# Side-chain swaps in a nanobody against a phage ABA sandwich domain-containing protein

Target, a phage ABA sandwich domain-containing protein from bacteria: MHPEIRKILSQKDIEWYGDLEDDCSARWAGLILRAEMMDDDRWWWAVSDAKNDLLEIDSSNNHDLICKTATSARTRAETAAKEYIHSFLGL

Starting nanobody: QVQLQESGGGLVQAGGSLRLSCAASGSLGSDYAAGWYRQAPGKEREQVAGITSDGSTNYADSVKGRFTISRDNDTVYLQMNSLKPEDTAVYYCAALVLYRSGGPTLDLYWGQGTQVTVSS

The predicted pose of the binder on its target:
């Protein structure tokens, strides 16, 4: 992996927009990250291609752990996005 | 803003060859990783081949020895030899580009895909 890519994956804070306690999104590395409150202690998150919103990369629906807070949902989305970029092309 | 466009897909008989090309609408610079992915009906998209900015390559076990990835400036190629019916899929080009201006950022670009059909 290129050393600068490794630094970006470990150090860059991802900026989120919208209502951080209800429905928010971020754009990072050509991806769209979403976090949305379903119920008071149940959050949905997803990562998709920014240029093709039909291409879902990952989401909370593919995992057993329920995100109970906005922060947890955003953290899970960020982790999935970073893991996807890290694994890109076997890097 | 870069757009990727694949070409070279089509119908080919088993044992045949195809060469896919992925052209960028602008400069990718020297600091990009690129690759080819494929998705067959009812299957997940899988990495087929990748190439890093320093020229290192990686291949899925199912295509190793048959497929070769290469790049020339802002064009990425996939040479596919000894094609099998199980290689039938939509093939996607992707590039992960490092931009240094204004602080380092990453951007992932995907092409629209090209159909490869291998008949028995």

The target site combined a largely hydrophobic helical surface (Ile5, Ile8, Tyr84, Ile85, Phe88, Leu89) with the Ala29–Leu31 stretch and polar residues including His2, Glu4, Asp49 and Lys51. The nanobody engaged it mainly through its CDR3 loop. Numbering is sequential along each chain, with no antibody scheme applied. All structures and binding outcomes were computed, and none was measured.

## Leu108→Ile

According to the prediction, Leu108→Ile in CDR3 made the binder better at holding the target. Leucine had rested against target Tyr84, Ile85 and Phe88, with a backbone hydrogen bond to Ala29. Isoleucine kept only the Phe88 contact and bonded through its backbone to target Lys51, which also gained a salt bridge from binder Asp107. This new anchoring may have outweighed the lost packing. The variant became the working design.

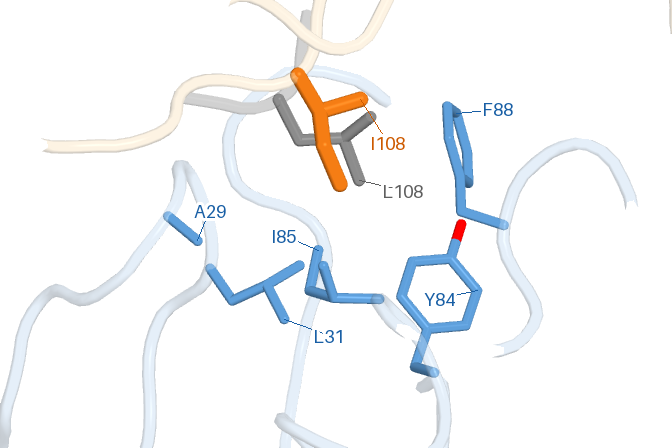
Leu108→Ile, with the old side chain gray, the new one orange, and target Ala29, Leu31, Tyr84, Ile85 and Phe88 blue. Throughout, dashed lines are the polar contacts of just the one model drawn; the text follows the consensus of the predictions, so the two can differ.

## Tyr99→Asp and Ile108→Leu

With Tyr99→Asp and Ile108→Leu in CDR3, recognition of the target was predicted to deteriorate sharply. Binder Tyr99 had made no steady contact, while Ile108 had engaged target Lys51 and Phe88. The variant could not be placed reliably, so contacts offered no explanation and neither swap could be singled out. Both were dropped.

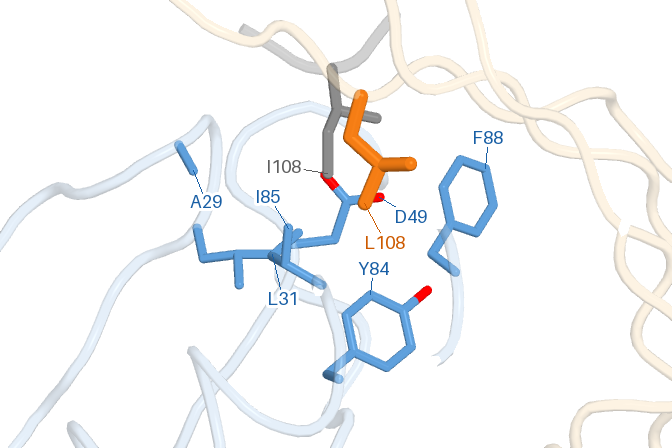
Ile108→Leu beside target Ala29, Leu31, Asp49, Tyr84, Ile85 and Phe88.

## Asp31→Tyr and Ile108→Tyr

Asp31→Tyr in CDR1, together with Ile108→Tyr, strengthened modelled binding. Tyr108 kept isoleucine's contacts, added packing against target Ala29, Gly30, Leu31, Asp49 and Lys51, and hydrogen-bonded to Asp49 and the Gly30 backbone. A ring with a polar tip plausibly suited this mixed surface. Binder Tyr31 gave up aspartate's hydrogen bond and packing with target His2 and had no steady partner in this model. The gain belonged to the pair, and both swaps entered the working design.

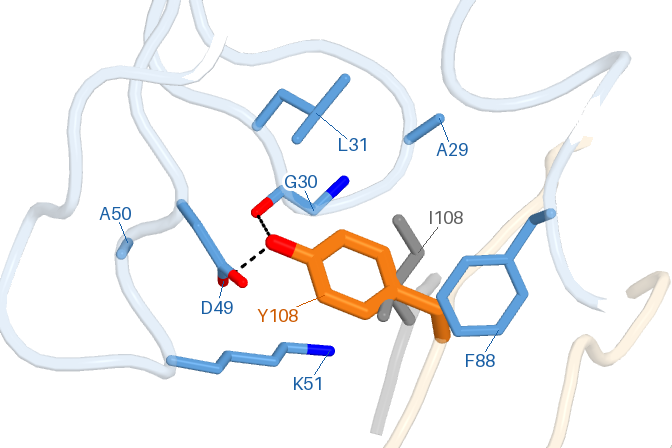
Ile108→Tyr among target Ala29, Gly30, Leu31, Asp49, Lys51 and Phe88.

## Gly35→Thr

For Gly35→Thr in CDR1, predicted affinity went up. Glycine had only grazed target Leu89, whereas threonine hydrogen-bonded to the backbone of target Phe88. Binder Leu96 gained packing against Leu89, and Tyr108 against target Tyr84 and Ile85, although binder Tyr37 lost its hold on Phe88 and Leu89. The small polar side chain may have helped seat the target helix. Thr35 was carried forward.

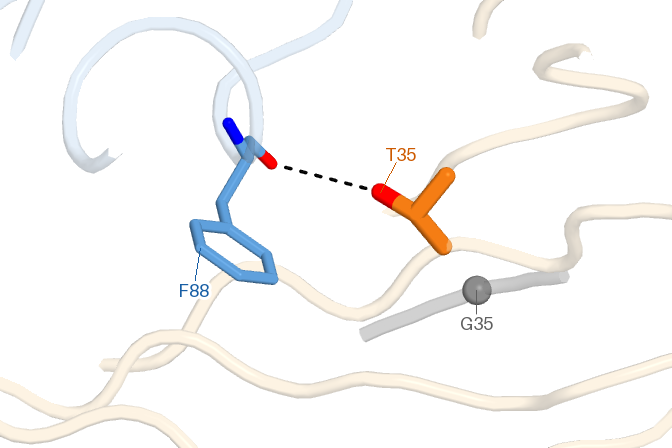
Gly35→Thr next to target Phe88, with the old binder laid onto the new pose.

## Pro104→Arg and Tyr108→His

The CDR3 swaps Pro104→Arg and Tyr108→His made the binder much worse at holding the target in the prediction. Position 104 was marginal to the interface with either residue. Histidine retained most of tyrosine's contacts, losing target Ile85 but adding a hydrogen bond to Tyr84. These differences did not explain so large a drop, though losing proline's rigidity or burying a more polar ring might have contributed. Neither swap was kept.

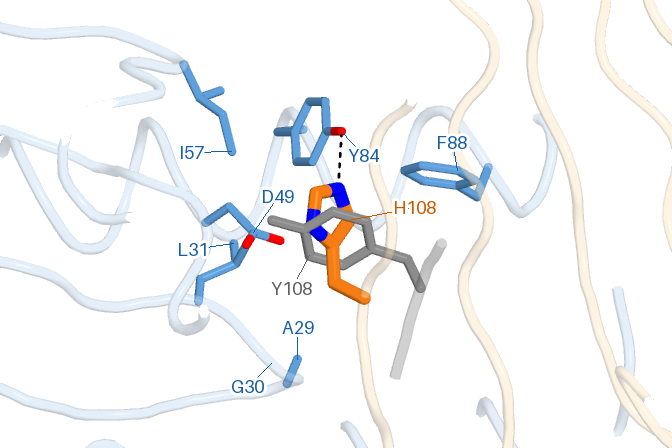
Tyr108→His with target Gly30, Leu31, Asp49, Tyr84 and Phe88.

## Tyr108→Phe and Tyr109→Ser

With Tyr108→Phe and Tyr109→Ser in CDR3, recognition was expected to deteriorate greatly. Phenylalanine kept the hydrophobic partners but lost target Gly30 and Asp49, and its backbone bond moved from Lys51 to Ala29. Ser109 still touched target Lys51, as tyrosine had, while binder Thr35 lost its hydrogen bond. Weaker polar anchoring was a plausible cause, though the two swaps shared the result. The working design stood.

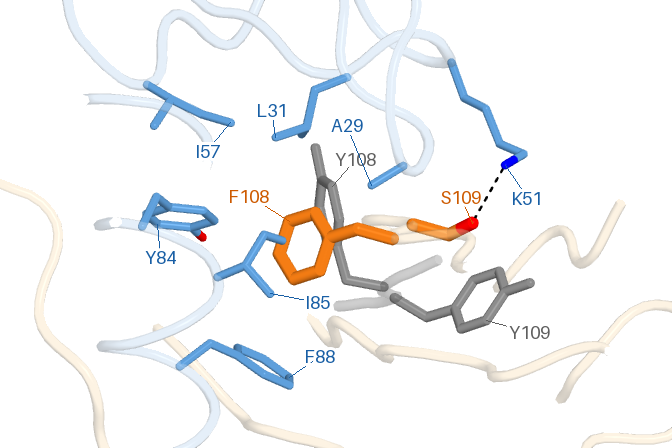
Tyr108→Phe and Tyr109→Ser near target Ala29, Leu31, Lys51, Tyr84, Ile85 and Phe88.

## Leu96→Met

Leu96→Met in CDR3 greatly weakened computed binding. Both side chains lay against target Ile85, Phe88 and Leu89, but the hydrogen bonds from binder Thr35 to target Phe88 and from binder Tyr108 to target Asp49 disappeared. The longer, more flexible methionine may have disturbed the surrounding fit. Leucine stayed.

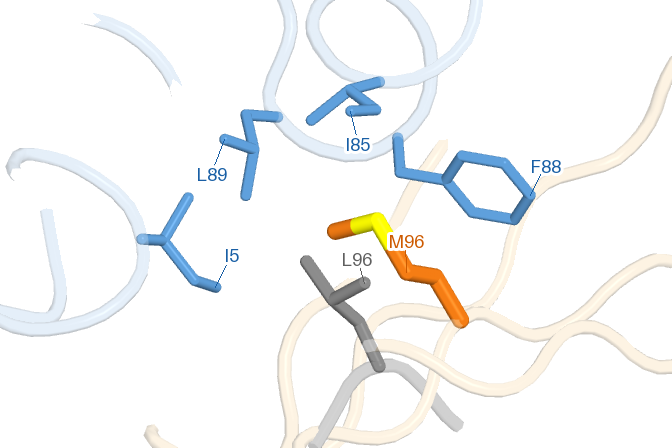
Leu96→Met facing target Ile5, Ile85, Phe88 and Leu89.

## Tyr108→Leu

For Tyr108→Leu, predicted affinity went steeply down. Leucine preserved only the backbone bond to target Lys51 and the packing against Phe88, and binder Trp110 lost its hydrogen bond to target Tyr84. This single swap suggested that tyrosine's reach across the site mattered in its own right. Tyrosine was retained.

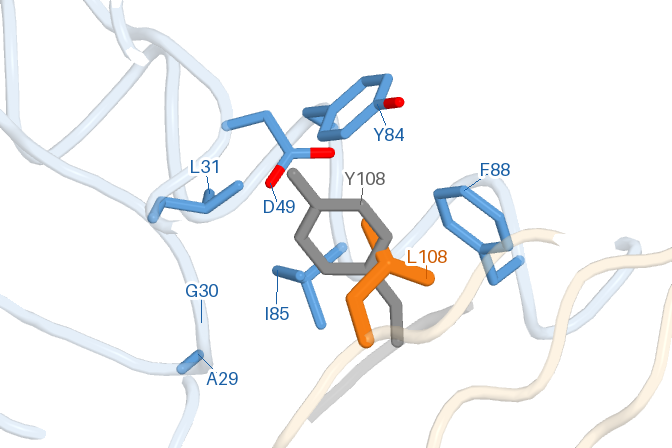
Tyr108→Leu among target Gly30, Leu31, Asp49, Tyr84, Ile85 and Phe88.

## Ala94→Ile

According to the prediction, Ala94→Ile at the base of CDR3 left the binder far worse at holding the target. Alanine's methyl group had sat against target Phe88, and the variant gave no dependable bound arrangement. Crowding by the larger, branched side chain was a reasonable but unconfirmed explanation. The swap was discarded.

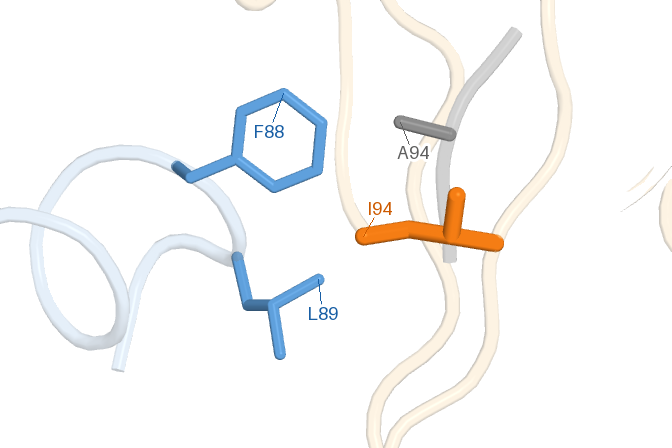
Ala94→Ile beside target Phe88 and Leu89.

## Tyr31→Asp and Tyr108→Leu

With Tyr31→Asp and Tyr108→Leu restoring two starting residues, predicted recognition deteriorated severely. In the working design, binder Tyr31 had settled against target His2 and Ile5, while Tyr108 spanned the surface from Asp49 to Phe88. Removing both rings probably cost packing in two places, but the resulting complex was too uncertain to show this. Both tyrosines stayed.

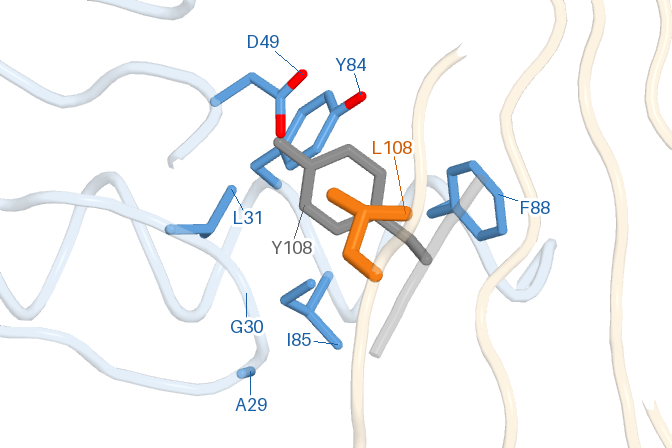
Tyr108→Leu with target Ala29, Gly30, Leu31, Asp49, Tyr84, Ile85 and Phe88.

## Tyr108→Phe

Tyr108→Phe alone weakened predicted binding, though less drastically than leucine had. The ring still met target Leu31, Tyr84, Ile85 and Phe88, and the backbone bond to Lys51 survived. Without the hydroxyl, the hydrogen bond to target Asp49 and the packing against Gly30 and Asp49 were gone. Ring and hydroxyl therefore both appeared to contribute. The working design was unchanged.

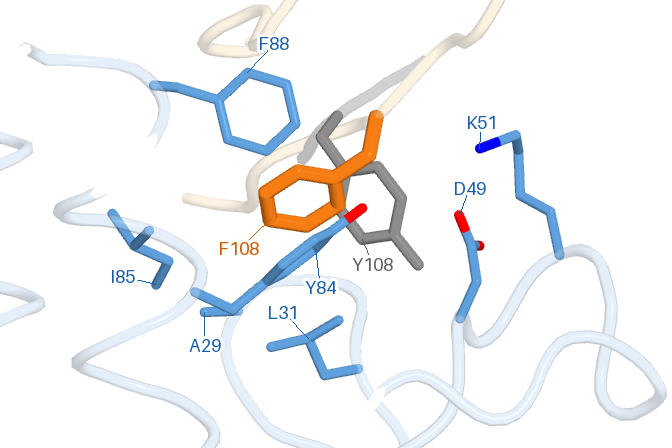
Tyr108→Phe near target Leu31, Asp49, Lys51, Tyr84, Ile85 and Phe88.

## Leu106→Val

For Leu106→Val in CDR3, computed affinity fell a long way. Leucine had covered target Ile5 and Ile8, whereas valine touched Ile8 and Ala29. The shorter side chain apparently could not span both isoleucines, so hydrophobic character alone seemed insufficient. Leu106 was kept.

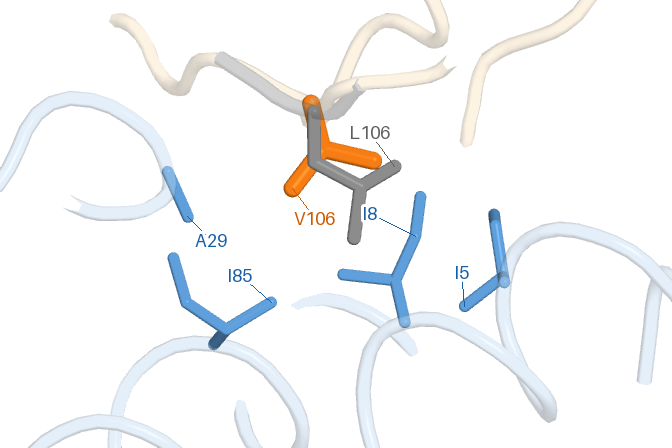
Leu106→Val with target Ile5, Ile8, Ala29 and Ile85.

## Tyr31→Asp

Tyr31→Asp alone was predicted to make the binder much worse at holding the target. Tyrosine had leaned on target His2 and Ile5, and no trustworthy placement emerged with aspartate. A short, charged group was probably a poor substitute for that packing. Earlier designs had accommodated Asp31, so its cost seemed to depend on the other residues present. The swap was rejected.

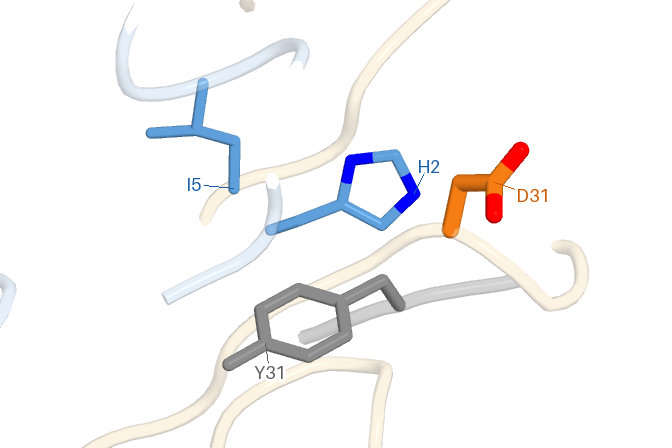
Tyr31→Asp beside target His2 and Ile5.

## Tyr31→Lys

With Tyr31→Lys, recognition was again expected to deteriorate sharply. The ring that had met target His2 and Ile5 was gone, and the model found no convincing complex, despite the acidic target Glu4 nearby. Since both charges fared badly, the position appeared to favor tyrosine's broad, neutral surface. Tyr31 remained.

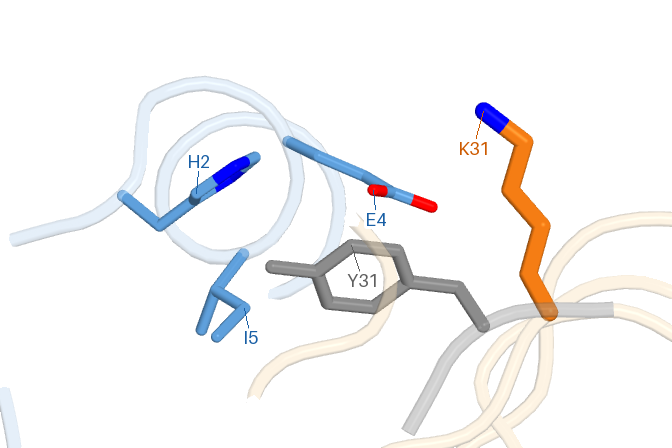
Tyr31→Lys near target His2, Glu4 and Ile5.

## Thr35→Ile

Thr35→Ile in CDR1 severely weakened modelled binding. Threonine had hydrogen-bonded to the backbone of target Phe88, and isoleucine's contacts could not be assigned with confidence. Isoleucine is similarly branched but larger and lacks the hydroxyl. Taken with the glycine comparison, this suggested a preference for a small hydrogen-bonding side chain. Threonine stayed.

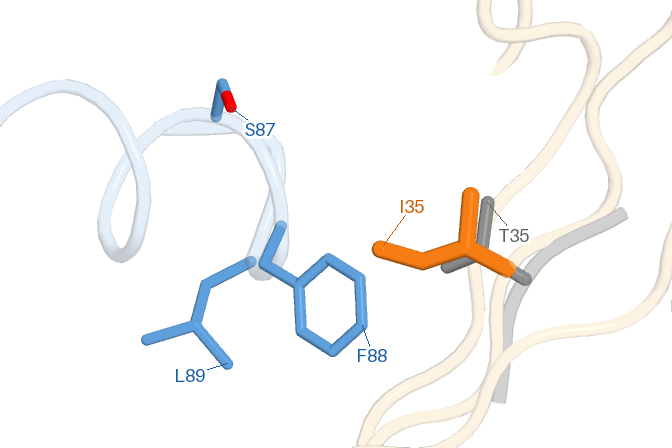
Thr35→Ile facing target Ser87, Phe88 and Leu89.

## Leu98→Phe

For Leu98→Phe in CDR3, predicted affinity dropped heavily. Leucine had rested against target Glu4, and the variant yielded no reliable binding geometry. A rigid ring may have been too bulky beside that helix, although no contacts were available to confirm it. The swap was not adopted.

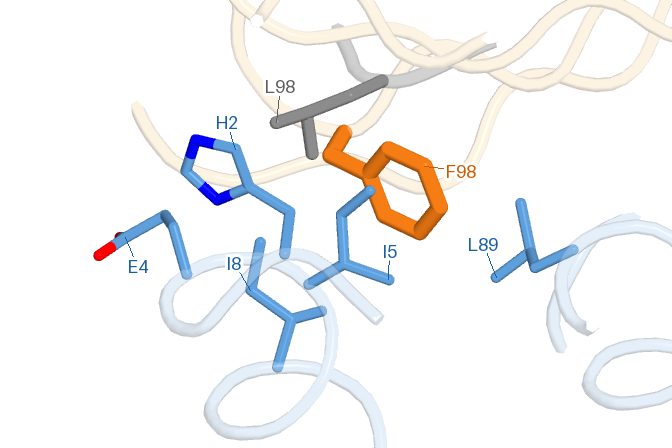
Leu98→Phe among target His2, Glu4, Ile5, Ile8 and Leu89.

## The resulting design

The best design carried Asp31→Tyr, Gly35→Thr and Leu108→Tyr, the last reached by way of isoleucine. It was predicted to bind far better than the starting nanobody, and its interface was modelled with confidence.

Final nanobody: QVQLQESGGGLVQAGGSLRLSCAASGSLGSYYAATWYRQAPGKEREQVAGITSDGSTNYADSVKGRFTISRDNDTVYLQMNSLKPEDTAVYYCAALVLYRSGGPTLDYYWGQGTQVTVSS

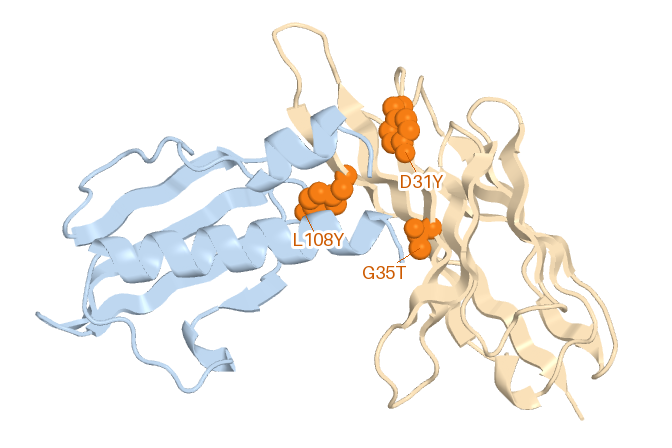
The whole final complex, with the target pale blue, the binder pale orange and the side chains that differ from the start as orange spheres.

## What this target wants from a binder

The predictions favored close hydrophobic packing around target Phe88, secured by hydrogen bonds. Binder position 108 did best as tyrosine, with its ring against target Leu31, Tyr84, Ile85 and Phe88 and its hydroxyl available to Asp49. Position 35 favored a small, polar threonine for the Phe88 backbone, and position 31 a tyrosine over target His2 and Ile5.

The models also preferred a small alanine at binder position 94 and leucines at 96, 98 and 106. Salt bridges from binder Arg100 to target Glu4 and from binder Asp107 to target Lys51 added to the interface, though neither binder residue was varied.

The predictions argued against charge at 31, extra bulk at 35, 94 or 98, methionine at 96, a shorter side chain at 106, and loss of the ring or hydroxyl at 108. Even swaps between similar hydrophobic residues carried large predicted costs, so the shape of each side chain appeared to matter along with its chemistry.